Recognition of a Bacillus group-specific protein by a helical minibinder

A phenylalanine on a beta strand distinguished the binding site of the target, a group-specific protein from Bacillus. Against its ring lay an isoleucine and a tyrosine from the second helix of a 65-residue minibinder. All structures and outcomes described here were computed, and none was measured at the bench.

Target sequence: MKHIKSTLPIQLFEKKYFNIVIAGRTMATIEVLCFDENKYAAQAKIIETNKEISTAVCNPSCFKTLDDALQEIVSLIDEEIKDNDWVKKTIVNTK

Starting binder sequence: MTIEEEFEEYLRPIRENIRERKMSKSDARQEILIGEYNFQKKNPDVPDKKLAKFANRLIEKIYNQ

Structure prediction before any mutation:
């Protein structure tokens, strides 16, 4: 870990960004807030509706790994977009 | 004072900033997550699930009042 110095009492938190893409169309964006102590929380925005989703609102615990936070937010996105017309059209062509 | 009351008082600067800056619910929840992290560092015996409940109640107070 790099030691970042500041003359101010700052905290640094890393964010990671992901896109959910189905058949070439971006359906949602994901943002994960990463804490130093193996704690992760994710939020997303559904592109077509601008609806905001957060793992912190629906499932109150921060996750210990990035993959766990991603799995949770992806599951929430799945439920949100499962009835979307674009998603339905692509299911016939998806394994 | 209950541990939930301590949590809310600890987050007073965050609550004031949310109000003054008229943050979206999503941005506010992220600020509260930072407060949760810092509060838990000082109060390690409080379970993650309990802190998250406190935070979710707080966000609902802010945006559903």
């Amino acid at each position: 870990m790099k030691h970042i110095k500041s003359t101010l009492p700052i905290q640094l938190f890393e964010k990671k960004y992901f896109n959910i893409v189905i058949a070439g169309r971006t359906m949602a964006t994901i943002e994960v807030l990463c804490f130093d102590e193996n704690k992760y929380a994710a939020q997303a925005k559904i592109i077509e509706t601008n609806k905001e989703i957060s793992t912190a609102v629906c499932n109150p615990s921060c996750f210990k790994t990035l993959d766990d936070a991603l799995q949770e937010i992806v599951s929430l996105i799945d439920e949100e977009i499962k009835d979307n017309d674009w998603v339905k059209k692509t299911i016939v062509n998806t394994k | 004072m209950t541990i939930e009351e301590e949590f809310e008082e600890y987050l007073r600067p965050i609550r004031e900033n949310i109000r003054e800056r008229k943050m979206s619910k999503s941005d506010a929840r992220q600020e509260i997550l930072i407060g949760e992290y810092n509060f838990q560092k000082k109060n390690p015996d409080v379970p993650d699930k309990k802190l998250a409940k406190f935070a979710n109640r707080l966000i609902e107070k802010i945006y559903n009042q």

Each design made replacements in the binder and was compared with the parent sequence, the best found up to that point.

Design 1. Tyrosine stood in place of Ser26 and glutamate in place of Gln30, both in helix 2. The serine had contacted target Gln43 and Glu52, and the glutamine had hydrogen-bonded to target Lys15. This variant was predicted to be the stronger binder and became the parent sequence. Tyr26 spread across target Gln43, Ala44, Lys45 and Glu52 and hydrogen-bonded to target Glu31, while Glu30 formed a salt bridge with target Lys15. Broader packing, charge pairing or both probably outweighed the nearness of Glu30 to target Glu31.

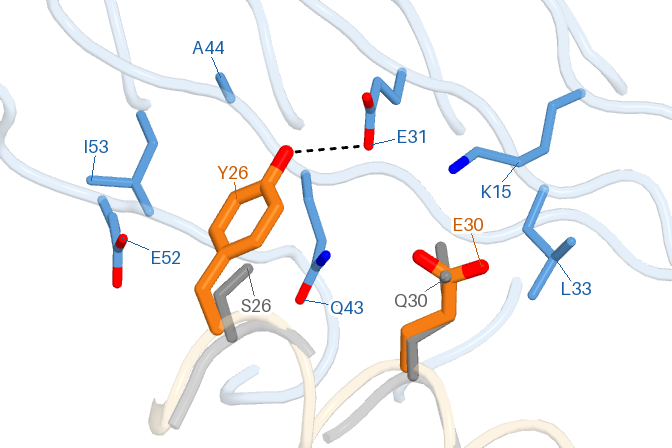
Tyrosine in place of Ser26 and glutamate in place of Gln30 (old side chains gray, new orange), with target Lys15, Glu31, Gln43 and Glu52 in blue. Each close-up shows one of several predicted models, with close polar atoms joined by dashes; the text goes by what most predictions agree on, which may be fewer bonds.

Design 2. Lysine was put in place of Leu33, which had rested on target Phe35, Ala41 and Ala56, and glutamate in place of Lys49, which had touched target Asn59 from helix 3. The modelled hold was neither tighter nor looser, and the parent sequence stayed. Lys33 kept some packing and hydrogen-bonded to target Ser61, and binder Arg29 paired with target Glu52, perhaps offsetting the contact lost at position 49.

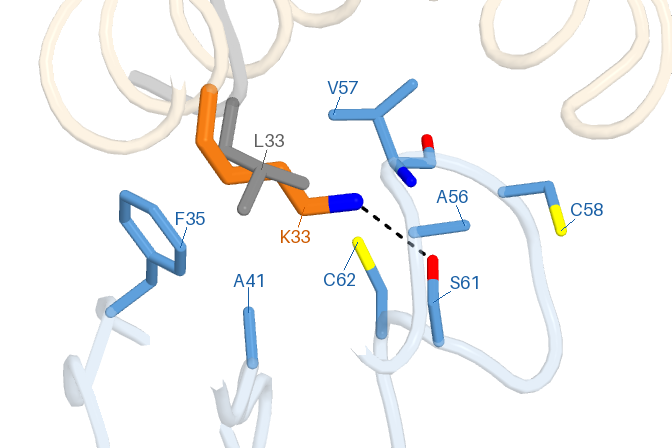
Lysine in place of Leu33, with target Phe35, Ala41, Ala56 and Ser61.

Design 3. Lysine came in place of Arg29, which had lain against target Ala56, and glutamine in place of Glu36, a hydrogen-bond partner of target Ser61. These helix 2 replacements tended to leave predicted binding alone and were not kept. Lys29 extended its contacts to target Ser54 and Val57 while Gln36 disengaged, so gain and loss may have cancelled.

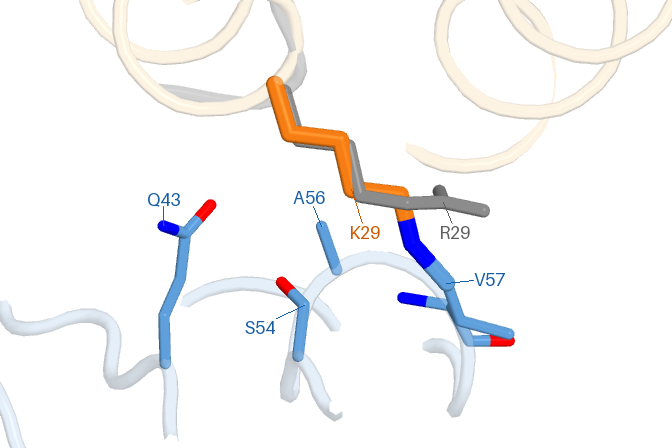
Lysine in place of Arg29, with target Ser54, Ala56 and Val57.

Design 4. Helix 3 received arginine in place of Lys49, a neighbor of target Asn59, and valine in place of Lys50, which had no lasting contact. In the model, complex formation seemed unaffected, and the parent sequence stood. Arg49 rested on the same asparagine, and Val50 stayed clear of the target.

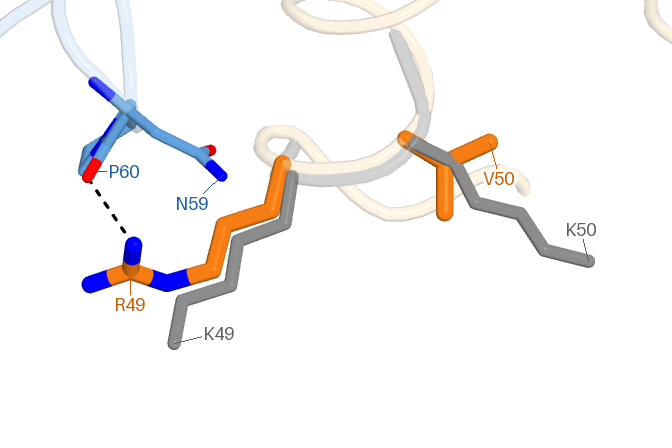
Arginine in place of Lys49 and valine in place of Lys50, with target Asn59 and Pro60.

Design 5. Lysine stood in place of Arg12, off the interface in helix 1, and leucine in place of Arg29, beside target Ala56. The variant was predicted to be much the stronger binder and became the parent sequence. Leu29 covered target Ser54 and Ala56, and binder Glu30 and Leu33 both gained contact with target Gln43. A compact nonpolar side chain plausibly let the helix settle against these small strand residues, although its effect was not separated from that of Lys12, which remained unengaged.

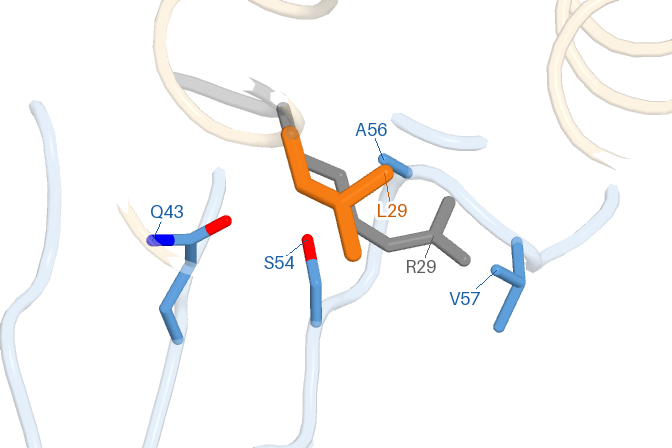
Leucine in place of Arg29, with target Gln43, Ser54 and Ala56.

Design 6. Phenylalanine was put in place of Leu33, now nestled among target Ala41, Gln43, Ala56 and Ser61, and asparagine in place of Glu36, which had bonded to that serine. The computed hold was far looser. Phe33 reached target Phe35, but Asn36 made no lasting contact and binder Leu29 lost its packing, suggesting that the ring propped the helix away.

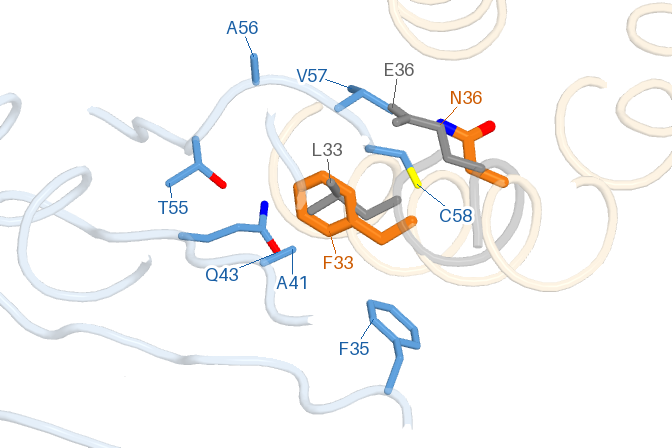
Phenylalanine in place of Leu33 and asparagine in place of Glu36, with target Phe35, Ala41 and Ala56.

Design 7. Arginine came in place of Leu33, over target Ala41 and Ala56, and isoleucine in place of Glu36, the partner of target Ser61. Together they worsened predicted binding greatly. Arg33 hydrogen-bonded to target Ser54, but binder Leu29 left that residue and the bond to target Ser61 vanished. Crowding by the long arginine, the missing bond or both may have been responsible.

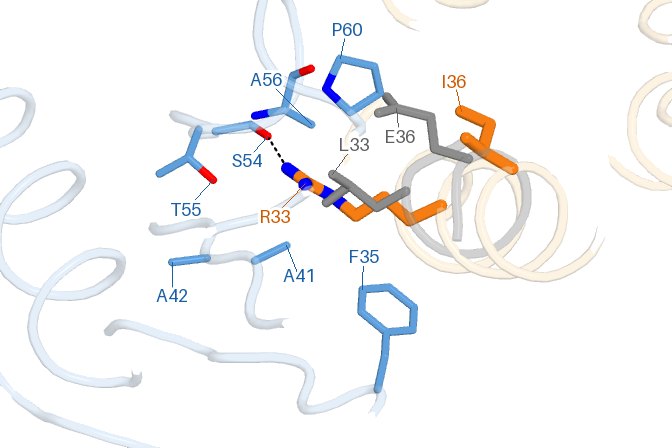
Arginine in place of Leu33 and isoleucine in place of Glu36, with target Phe35, Ala41, Ser54 and Ala56.

Design 8. Helix 2 received serine in place of Tyr26, which had spanned target Glu31, Gln43, Ala44, Lys45 and Glu52, and serine in place of Asn38, which had hydrogen-bonded to target Gln11. Relative to the parent sequence, the pair seemed to disfavor the modelled complex strongly. Ser26 bonded to target Gln43 and Glu52 but lacked the ring's broad packing, and Ser38 only grazed target Gln11. Both were probably too short.

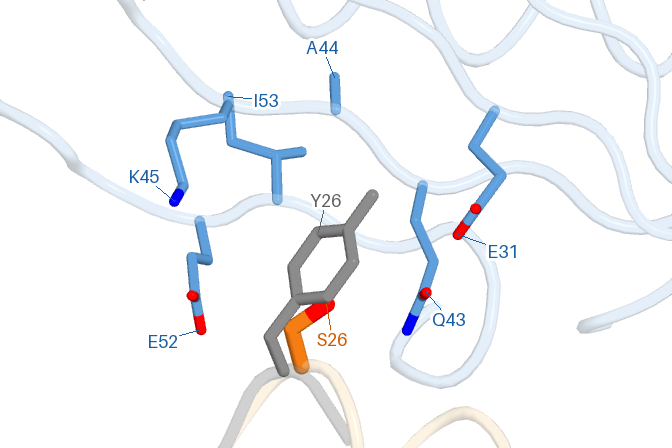
Serine in place of Tyr26, with target Glu31, Gln43, Lys45 and Glu52.

Design 9. Aspartate stood in place of Tyr26, whose contacts included target Glu31 and Glu52, and tyrosine in place of Gln40, a hydrogen-bond partner of target Lys39. This variant was predicted to be much the weaker binder. Asp26 touched only target Glu52, which probably repelled it, while Tyr40 leaned on target Lys39 without the former bond.

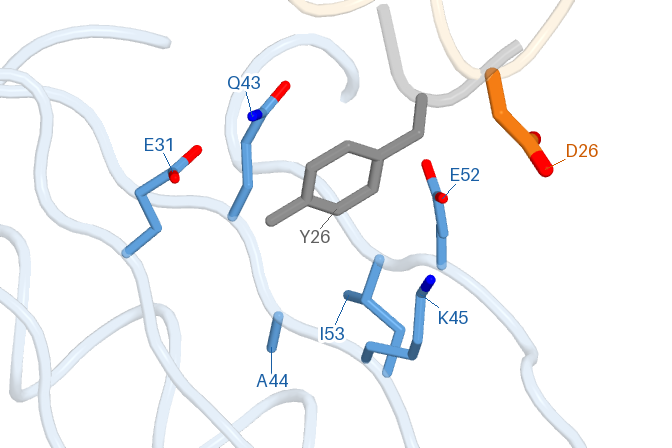
Aspartate in place of Tyr26, with target Glu31, Gln43 and Glu52.

Design 10. Phenylalanine was put in place of Leu33, over target Ala41 and Ala56, and leucine in place of Lys53, which had brushed target Asn59 from helix 3. The expected hold was far looser. Leu53 made no lasting contact, and Phe33 again met target Phe35 while binder Leu29, Ala52 and Ile59 each lost packing. With Glu36 intact this time, the ring's bulk became the likelier explanation.

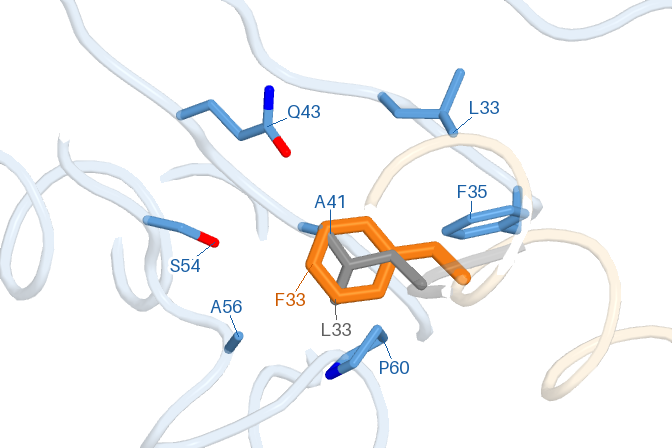
Phenylalanine in place of binder Leu33, with target Phe35, Ala41 and Ala56.

Design 11. Tyrosine came in place of Leu33, above the same target alanines, and serine in place of Asn38, the partner of target Gln11. The combination worsened computed binding sharply. Tyr33 packed widely and hydrogen-bonded to the backbone of target Ala56, yet binder Leu29 lost its footing and Ser38 scarcely reached target Gln11. A large residue apparently won its own contacts at a neighbor's expense.

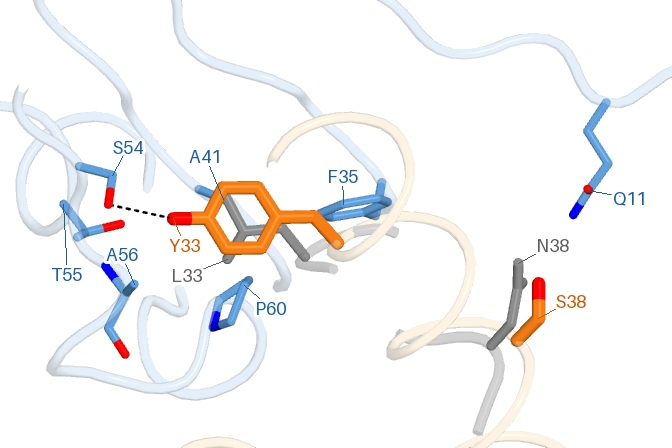
Tyrosine in place of Leu33 and serine in place of Asn38, with target Gln11, Phe35, Ala56 and Pro60.

Design 12. The binder received glycine in place of Leu29, which had covered target Ser54 and Ala56, and arginine in place of Glu30, the salt-bridge partner of target Lys15. Complex formation seemed strongly disfavored in the prediction. Gly29 offered almost no contact, Arg30 faced the positive charge of target Lys15, and binder Tyr26 parted from target Glu31. Lost packing and repulsion were both plausible causes.

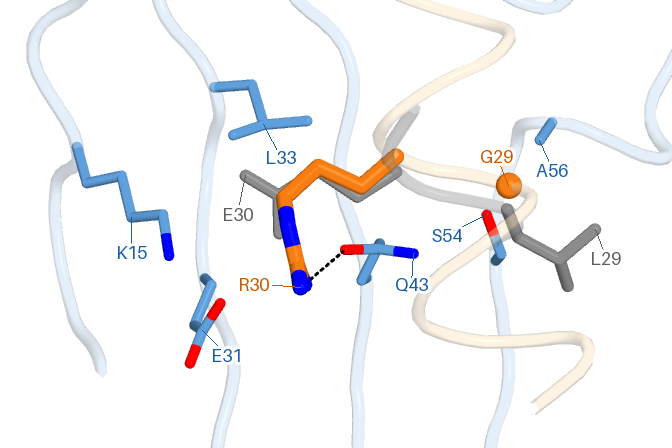
Glycine in place of Leu29 and arginine in place of Glu30, with target Lys15, Glu31, Ser54 and Ala56.

Design 13. Tyrosine stood in place of Ile34, which had pressed on target Phe13 and Phe35 from helix 2, and serine in place of Lys49, beside target Asn59. The variant was modelled as much the weaker binder. Tyr34 kept both aromatic partners, but Ser49 disengaged, and binder Tyr26, Leu29 and Leu33 each gave up contact. The larger ring may have shifted the helix, though the loss at position 49 could also have mattered.

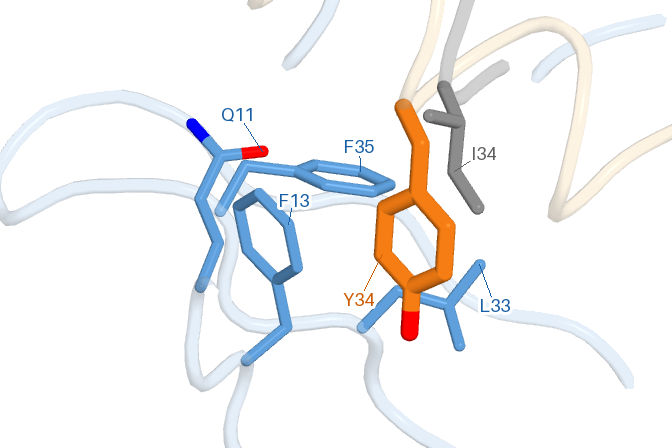
Tyrosine in place of Ile34, with target Phe13 and Phe35.

Design 14. Aspartate was put in place of Tyr26, which had lain between target Glu31 and Glu52, and phenylalanine in place of Glu36, the partner of target Ser61. The predicted hold was far looser. The binder could not be placed reliably, so no contacts explained the result, although an acid among glutamates was again suspect.

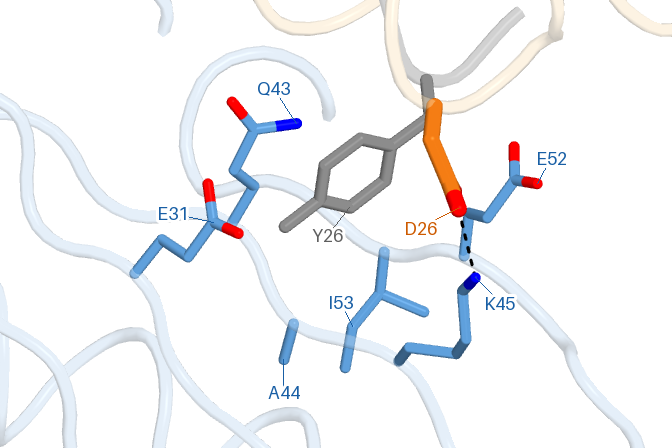
Aspartate in place of Tyr26, with target Glu31, Lys45 and Glu52.

Design 15. Methionine came in place of Glu36, bonded to target Ser61, and histidine in place of Tyr37, which had touched target Phe13, Phe35 and Lys39 and hydrogen-bonded to target Asp36. These replacements greatly worsened modelled binding. Met36 rested on target Pro60, His37 kept only the phenylalanines, and binder Leu29 lost its packing. Since Design 3 had tolerated losing the serine bond, the smaller ring was perhaps the greater cost.

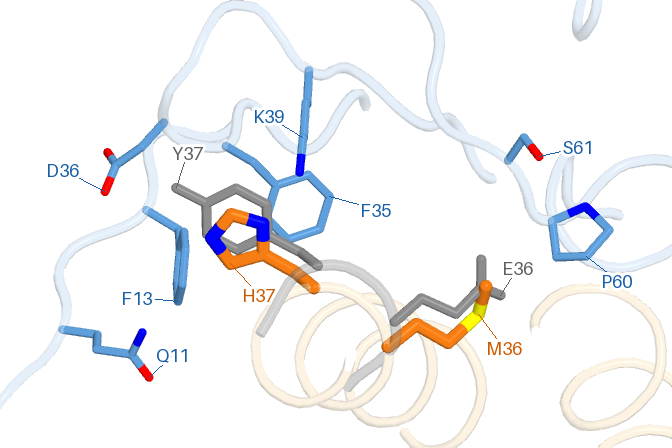
Methionine in place of Glu36 and histidine in place of Tyr37, with target Phe13, Phe35, Asp36 and Pro60.

Design 16. The binder received methionine in place of Leu11, off the interface in helix 1, and arginine in place of Lys49, which had touched target Asn59 and bonded to it through its own backbone. The pair seemed to favor the computed complex and entered the parent sequence. Arg49 added a hydrogen bond to the backbone of target Asn59, while Met11 stayed unengaged. That bond may have helped, but arginine had brought no gain in the setting of Design 4, so an indirect effect of Met11 remained possible.

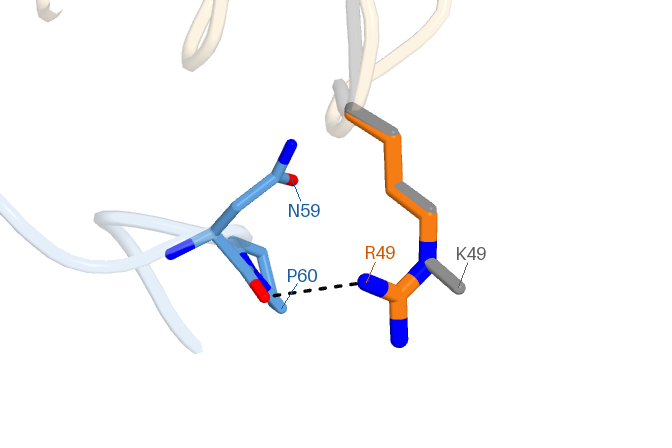
Arginine in place of Lys49, with target Asn59 and Pro60.

Design 17. Aspartate stood in place of Glu30, paired with target Lys15, and glutamate in place of Tyr37, among target Phe13, Phe35, Asp36 and Lys39. This variant was predicted to be much the weaker binder. Asp30 preserved its salt bridge and Glu37 formed another with target Lys39, but Glu37 also lost target Phe13 and lay near the like charge of target Asp36. An ion pair apparently could not substitute for the aromatic ring.

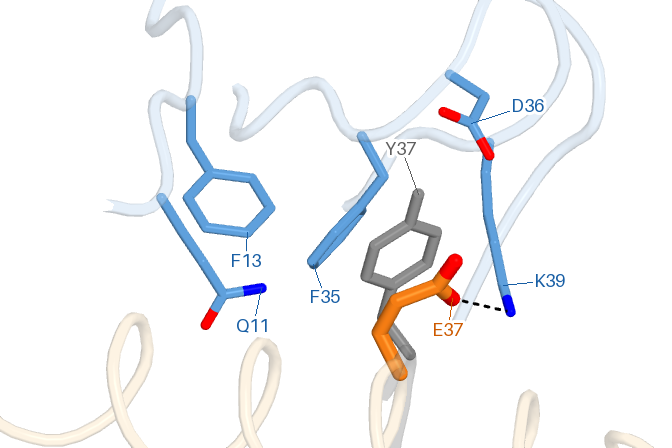
Glutamate in place of Tyr37, with target Phe13, Phe35, Asp36 and Lys39.

Design 16 was the best overall and was predicted to bind far better than the starting sequence. It carried Tyr26 and Glu30 from Design 1, Lys12 and Leu29 from Design 5, and its own Met11 and Arg49.

Final binder sequence: MTIEEEFEEYMKPIRENIRERKMSKYDALEEILIGEYNFQKKNPDVPDRKLAKFANRLIEKIYNQ

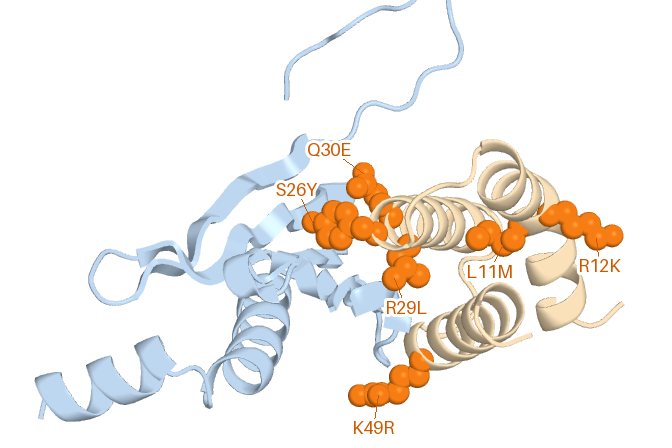
The final complex, with the target pale blue, the binder pale orange and the side chains that differ from the start as orange spheres.

The predictions favored an interface carried by binder helix 2, although paired replacements left each preference an inference. Position 26 suited a tyrosine that lay across the strands and bonded to target Glu31, position 29 a leucine over target Ser54 and Ala56, and position 30 an acid facing target Lys15. Positions 33 and 34 suited moderately sized aliphatic side chains, with lysine tolerated at 33 in an earlier parent sequence. Position 37 suited a tyrosine that met the target's phenylalanines and its Asp36. Binder Glu36, Asn38 and Gln40 supplied flanking hydrogen bonds. From helix 3, Arg49 engaged the loop at target Asn59, and Asp48, never varied, paired with target Lys39 and Lys64.

The predictions disfavored designs with aromatic rings at binder positions 33 or 34, arginine at 33, serine or aspartate at 26, glycine at 29 together with a positive charge at 30, serine at 38, or loss of Tyr37. New contacts were generally a poor exchange when they came with lost packing along the rest of the helix.